Researcher: A glutamate on a helix of the target sits where serine, valine, threonine and tyrosine side chains from a nanobody's CDR3 loop converge. The target is ribonuclease H from the Bacteroidota/Chlorobiota group.

The target sequence is: MGDKLEAYTDGTSLGNPGPGAFSIILIYERAPIVLSRAFRKTTNNRMELMAVVETLNFCKNNNIKYVKIYTDSQLVAKAINEGWLERWNRNGWKTSAKQNVMNIDLWKQFLHYRNFVQPEILWVPGHSGNTYNEKADKIAKQKAKEDAIEIDYGFEQEHISFFD

The starting nanobody is: EVQLQASGGGFVQPGGSLRLSCAASGSTISNKDVGWFRQAPGKEREFVSAIVDYPGETSYYADSVKGRFTISRDNSKNTVYLQMNSLRAEDTATYYCAPFSGVTGRPYPLYWGQGTQVTVSS

Predicted complex (target, then binder):
């Protein structure tokens, strides 16, 4: 009840790769909190995953131990809920086709933050009429169009710089 | 909700040193990502330094302060410090500490607390 946080997440890109953004609508205490960032070159799957990882980081930083996260990404939901992430971590981050898993940097961050926060990942179909997921989608799309100047350092494989 | 309070500013001559403190109230600062930022009059706020929890406690610095400033965390005092050495006139600014995201590499918007003034002048 008082310790539960709900997060409605979405990620999008205007090319794959291309400009993209994520959004998070956090239902925390009395007022929703919106977190959203756009990046000049990223992918849809990265933005979907980054929204989830950032939600866990927010929870860790605010001592929230449990969070329910709604995502329309089947990849994110299945990887977490069906044990893919644990298998990847054990097998050196290889798919069943023996190719490298994508976005390993973000998955490793997820595993780290899960030591502090227990997420419940709930998949929702995209454009299903869920009001907060629709709001998250609109925010991410607008952010990607208007503000995609930051660098997704893990995707672009650049040295981390916190300057723009 | 964690509130961060920056303190320890003052007047110092070029070449001098100051140590800024970022103390959390109402919650622990351990394992939190914290950034230092500064803003001189008429300029945009700029990144100075950050300490993040992952991949292990890691410190980052703006090129303009690298080698002169050191960020550290003391969990027993619930405080992040910014040790500023070899201060220059261009370091004059209001300094802020803020919650930071090691995932995005950015401060959380709209959570700027009070700043502490650092003035470097002869």
């Amino acid at each position: 009840m008082g310790d539960k946080l709900e997060a409605y997440t979405d990620g999008t890109s205007l090319g794959n790769p291309g400009p993209g953004a994520f959004s998070i609508i956090l239902i925390y205490e009395r007022a929703p909190i919106v977190l959203s960032r756009a990046f000049r070159k990223t992918t849809n799957n990265r933005m979907e995953l980054m929204a989830v990882v950032e939600t866990l980081n927010f929870c860790k930083n605010n001592n929230i131990k449990y969070v329910k996260i709604y995502t329309d990404s089947q990849l994110v939901a299945k990887a977490i809920n069906e044990g893919w992430l644990e298998r990847w971590n054990r097998n050196g981050w290889k798919t069943s086709a023996k190719q490298n898993v994508m976005n390993i940097d973000l998955w490793k961050q997820f595993l780290h933050y899960r030591n502090f926060v227990q997420p419940e990942i709930l998949w929702v179909p995209g454009h299903s009429g869920n009001t907060y997921n629709e709001k998250a989608d609109k925010i991410a799309k607008q952010k990607a169009k208007e503000d995609a100047i930051e660098i997704d350092y893990g995707f672009e494989q650049e040295h981390i710089s916190f300057f723009d | 909700e964690v509130q961060l309070q920056a303190s320890g500013g003052g007047f110092v001559q070029p070449g001098g040193s100051l140590r800024l403190s970022c103390a959390a109230s109402g919650s622990t600062i351990s394992n939190k990502d914290v950034g230092w930022f500064r803003q001189a009059p008429g300029k945009e706020r700029e990144f100075v330094s950050a300490i993040v929890d992952y991949p292990g406690e890691t410190s980052y610095y703006a090129d303009s302060v690298k080698g002169r400033f050191t960020i550290s965390r003391d969990n027993s005092k619930n405080t992040v410090y910014l040790q500023m050495n070899s201060l220059r006139a261009e370091d004059t600014a209001t300094y802020y500490c803020a919650p930071f995201s090691g995932v995005t590499g950015r401060p959380y918007p709209l959570y700027w607390g009070q700043g502490t003034q650092v003035t470097v002048s002869s």

Numbering runs sequentially along each chain, not by an antibody scheme. How is each change judged?

Modeller: Each step is compared with the parent, the best design so far. Every structure and outcome here is a computed prediction, and none comes from an assay.

Researcher: What does D53G do in the binder's CDR2?

Modeller: It is predicted to weaken binding. D53 forms a salt bridge with target K60 and a hydrogen bond with target H112. Glycine has no side chain for either, which may be why the variant has no reliable pose.

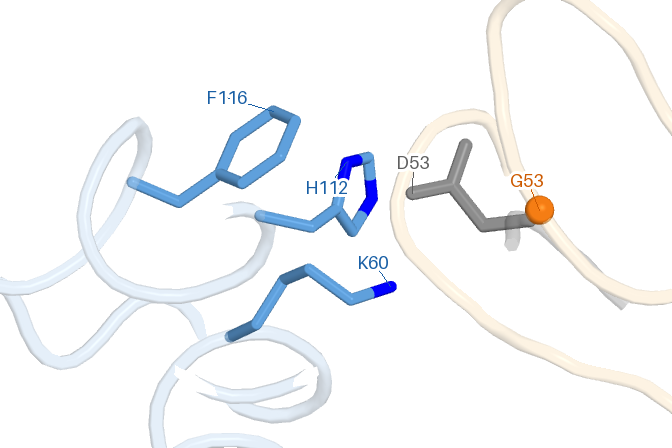
D53G laid onto the parent's pose, with the old side chain gray, the new residue orange, and target K60, H112 and F116 blue. The close-ups each come from a single predicted structure, whose polar contacts are dashed; the description keeps to bonds found in a majority of the models.

Researcher: And P107V, in CDR3?

Modeller: That variant is predicted to bind worse. The backbone of P107 hydrogen-bonds to target R37, while the valine version cannot be placed with confidence. Proline's ring may hold the loop in the shape that bond needs.

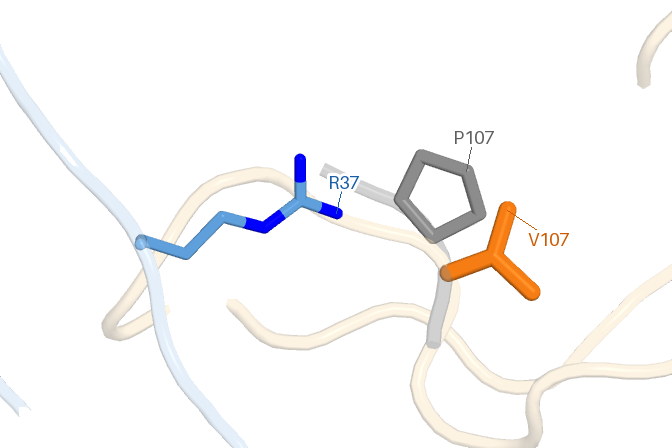
P107V laid onto the parent's pose, beside target R37.

Researcher: What about S27R in CDR1 together with Y54V in CDR2?

Modeller: The pair is predicted to destabilize the complex. S27 hydrogen-bonds to target N63, and the Y54 ring lies against target K108, Q109 and H112. Arginine is much longer than serine, and valine covers less surface than tyrosine. No dependable pose emerges, and either change could be responsible.

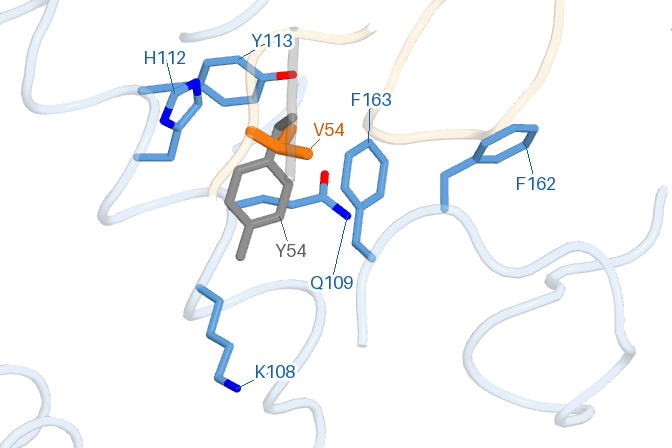
Y54V with target K108, Q109, H112 and Y113.

Researcher: How does D33N in CDR1 fare?

Modeller: It is less likely to bind, by the model. D33 only grazes target N57, K60, N61 and Y113, and the variant's placement is uncertain, so the contacts explain little. Losing a negative charge near K60 is one possible reason.

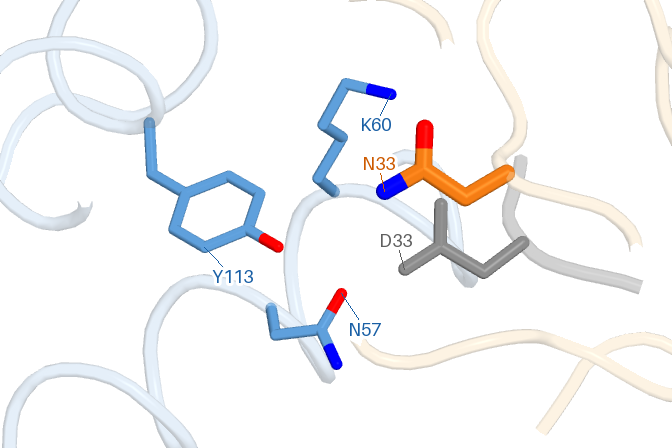
D33N with target N57, K60 and Y113.

Researcher: What happens with F100W in CDR3?

Modeller: It is predicted to bind more weakly. F100 rests against target F162, whereas the tryptophan variant has no settled pose. The larger double ring may not fit this position.

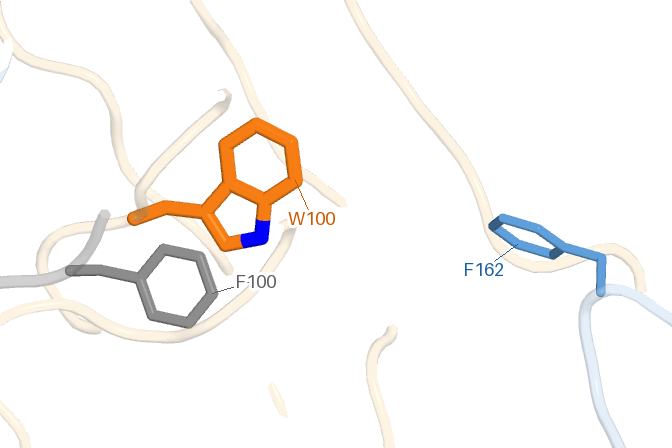
F100W beside target F162.

Researcher: And its neighbour, with S101N?

Modeller: That is predicted to weaken binding. S101 hydrogen-bonds to target N57 and to E54, the helix glutamate you describe. Asparagine is polar too, but gives no trustworthy pose, perhaps because its amide needs more room than a hydroxyl.

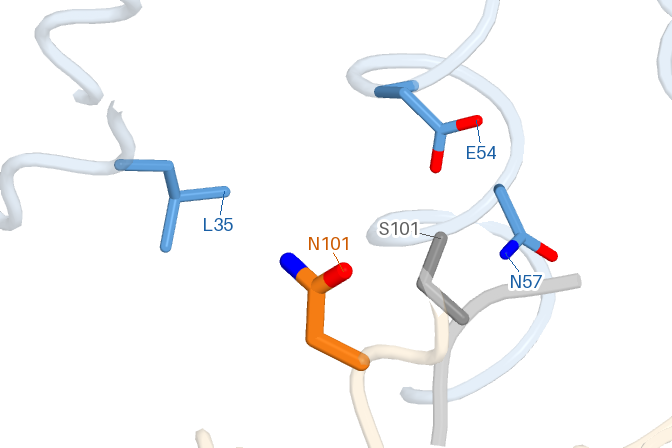
S101N with target L35, E54 and N57.

Researcher: What does G102E do, further along CDR3?

Modeller: The design is predicted to bind worse. G102 lightly brushes target N57 and Q109, and with glutamate the binding arrangement is unclear. Such faint contacts give no explanation, though the loop may need glycine's flexibility or small size. The starting design remains the parent.

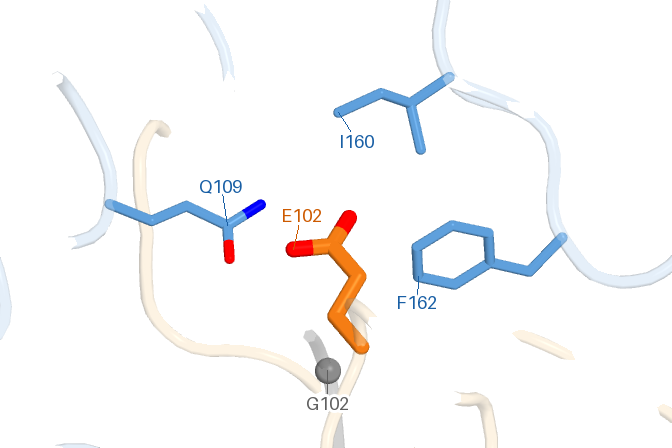
G102E with target Q109, I160 and F162.

Researcher: And G105R, in the same loop?

Modeller: It is predicted to bind far more tightly, and becomes the parent. G105 hardly reaches target F162, whereas R105 lies against target Y153. Arginine's long chain and flat, charged end suit an aromatic ring. Binder T104 also gains contact with target F39, so part of the benefit may come from a better seated loop.

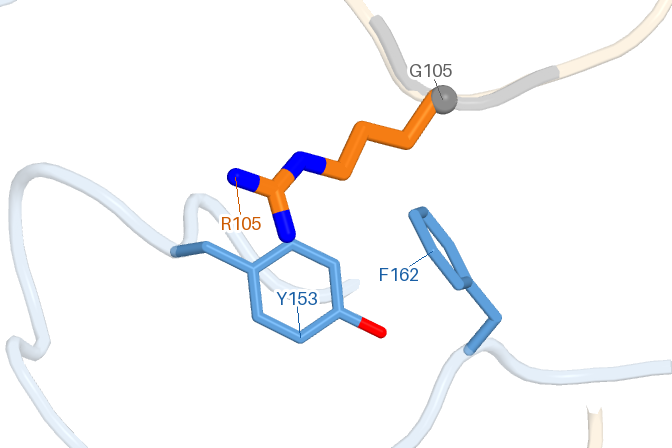
G105R with target Y153 and F162.

Researcher: What about T104V, next to it?

Modeller: That is predicted to destabilize the complex greatly. T104 nestles among target F22, R37 and F39, and the valine variant has no reliable pose. Valine is nearly the same shape, with a methyl replacing the hydroxyl. The hydroxyl therefore seems to matter, although the contacts reveal no hydrogen-bond partner for it.

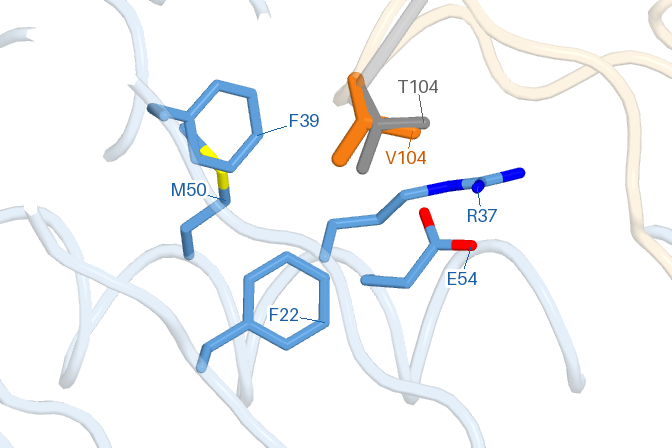
T104V with target F22, R37, F39 and E54.

Researcher: How does N31G in CDR1 do when combined with R105G?

Modeller: The combination is much less likely to bind, by the model. In the parent, N31 touches target F116 and its backbone hydrogen-bonds to target K60, while R105 meets target Y153. Without these side chains, no convincing pose appears. Undoing G105R could account for the drop, so the cost of N31G is unknown.

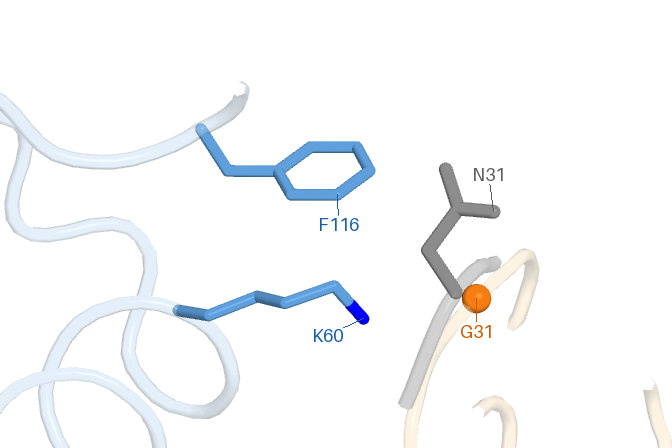
N31G with target K60 and F116.

Researcher: What about G56R in CDR2 with Y108W in CDR3?

Modeller: Together they are predicted to strengthen binding, and both carry forward. Position 56 has no lasting target contact before or after. Y108 touches target E54 and hydrogen-bonds to E54 and N57. W108 keeps the contact and bond with E54 and also leans on target L35, which suits a broad indole ring bearing an NH donor.

Elsewhere, binder P99 gains contact with target N61, and binder V103 with target M50 and Q109. Binder K32 leaves N61, and the hydrogen bonds from D53 to target H112 and from S101 to N57 disappear. Tryptophan looks the likelier contributor, but this step does not isolate it.

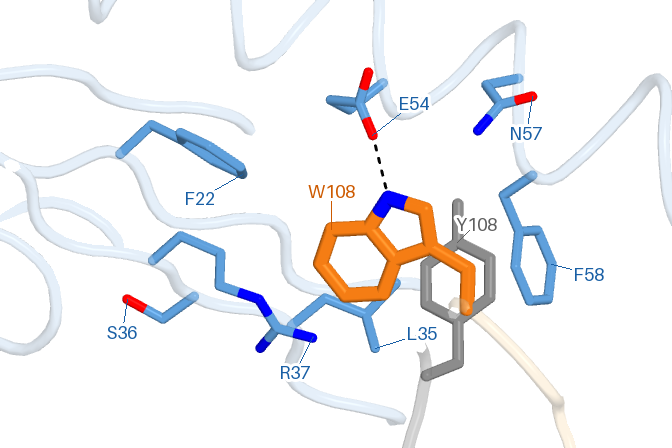
Y108W with target L35, E54, N57 and F58.

Researcher: What does S101I do in this parent?

Modeller: It is predicted to bind far more weakly. S101 still hydrogen-bonds to target E54, and the isoleucine variant cannot be positioned reliably. A branched hydrocarbon cannot donate that bond and may crowd the glutamate.

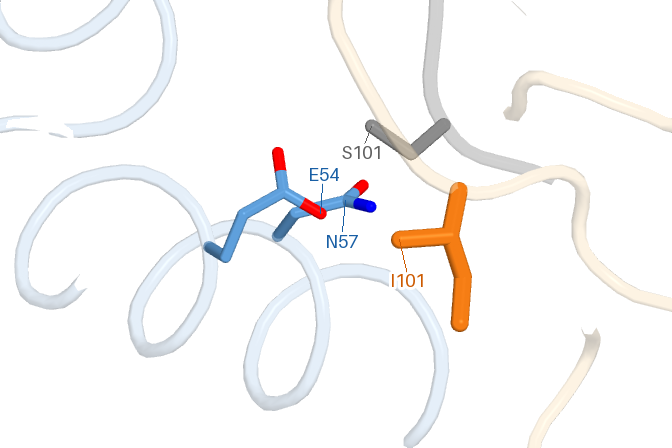
S101I laid onto the parent's pose, with target E54 and N57.

Researcher: And S101Y?

Modeller: That design is predicted to bind much worse. Serine's bond to target E54 gives way to an uncertain pose. Tyrosine has a hydroxyl, but at the far end of a large ring, probably out of position for the same bond.

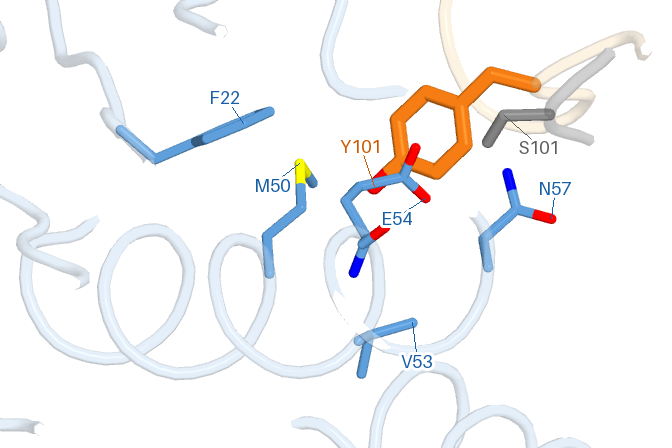
S101Y laid onto the parent's pose, with target F22, M50, V53, E54 and N57.

Researcher: What happens with R105G and P107A together in CDR3?

Modeller: They are predicted to weaken binding. R105 rests on target Y153 and F162, while glycine keeps no steady contact. P107's backbone bond to target R37 goes, and alanine merely skims target V34 and L35.

The binder also shifts. Its K32 regains target N61, and its D33 hydrogen-bonds to target N57 and, through the backbone, to N61. However, binder Y54, S101 and V103 lose their links to target K108, E54 and M50, respectively. The new contacts apparently do not compensate, and the effects of the two changes cannot be separated.

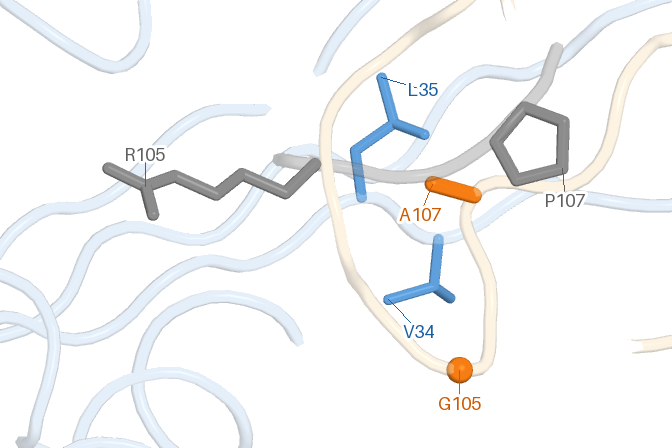
P107A and R105G with target V34 and L35, the parent laid onto the new pose.

Researcher: And F100G with L110F, both in CDR3?

Modeller: This variant is less likely to bind, by the model. F100's contact with target F162 is lost, and glycine only just reaches target N61. L110 touches target F58, while F110 spreads across target Y28, I33 and F58.

The pose moves, with binder K32 and D33 making the same gains as in the previous step. Binder Y54 parts from target K108, and V103 from target M50 and Q109. Wider hydrophobic contact at 110 does not rescue the pair, though L110F alone is untested.

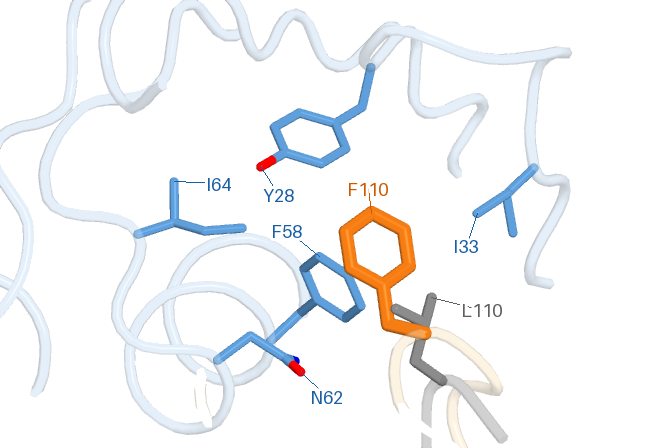
L110F with target Y28, I33 and F58.

Researcher: What does F100Y do?

Modeller: It is predicted to stabilize the complex, and is kept. Phenylalanine lies against target F162, whereas tyrosine makes only glancing contact with target N57 and N61, so the contacts do not explain the gain. A single ring with a polar tip may suit those amide neighbours without tryptophan's bulk.

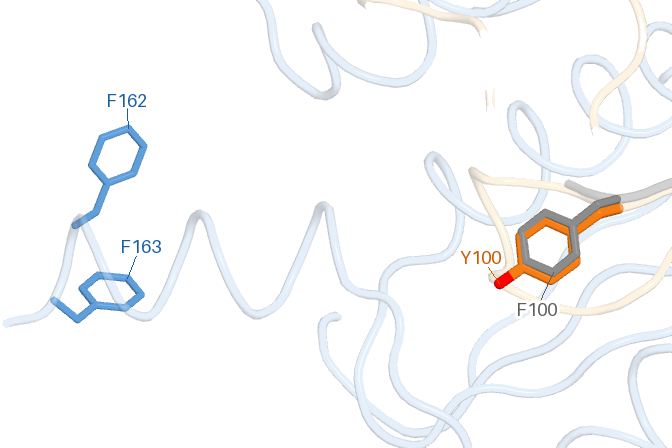
F100Y with target F162 and F163.

Researcher: And S101R?

Modeller: It is predicted to weaken binding sharply. The parent's serine hydrogen-bonds to target E54, and the arginine variant has no dependable pose. Although arginine could in principle pair with glutamate, it is probably too large here, like the other replacements for this serine.

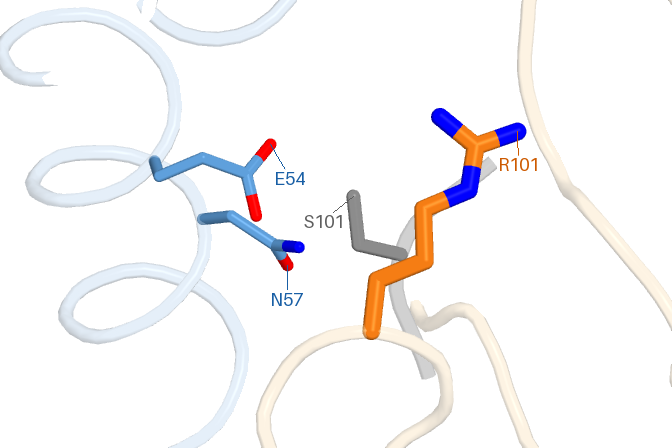
S101R laid onto the parent's pose, with target E54 and N57.

Researcher: Which design comes out best overall?

Modeller: The one carrying G56R, F100Y, G105R and Y108W. It is predicted to bind far better than the start, with moderate confidence in the modelled interface.

Its sequence is: EVQLQASGGGFVQPGGSLRLSCAASGSTISNKDVGWFRQAPGKEREFVSAIVDYPRETSYYADSVKGRFTISRDNSKNTVYLQMNSLRAEDTATYYCAPYSGVTRRPWPLYWGQGTQVTVSS

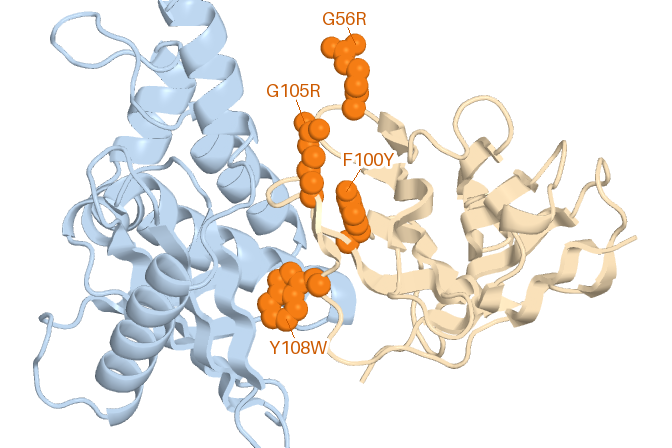
The whole final complex, with the target pale blue, the binder pale orange, and side chains that differ from the start as orange spheres.

Researcher: What does this target want from a binder?

Modeller: The predictions favor a CDR3 fitted around target E54 and the hydrophobic residues nearby. At binder 101 they favor serine, a small hydrogen-bond donor to E54. They prefer glycine at 102, threonine at 104 against target F22 and F39, and proline at 107 with its backbone bonded to target R37. Arginine at 105, against target Y153, gives the clearest single gain, and tyrosine is the preferred ring at 100.

In the final model, binder W108 covers target L26, L35, N57 and F58 and bonds to the backbone of E54, though its benefit is seen only alongside R56. Binder V103 meets target M50 and Q109, R106 forms a salt bridge with target E150, and L110 touches F58. Outside CDR3, binder N31 lies against target K60 and F116, and Y54 against target K108, Q109 and H112. None of these positions is tested alone.

The predictions argue against enlarging binder 101, putting glutamate at 102 or tryptophan at 100, removing the hydroxyl at 104, or giving up R105, P107 or the aspartates at 33 and 53. Close to E54, they appear to favor side chains that fit over those that merely offer a complementary charge.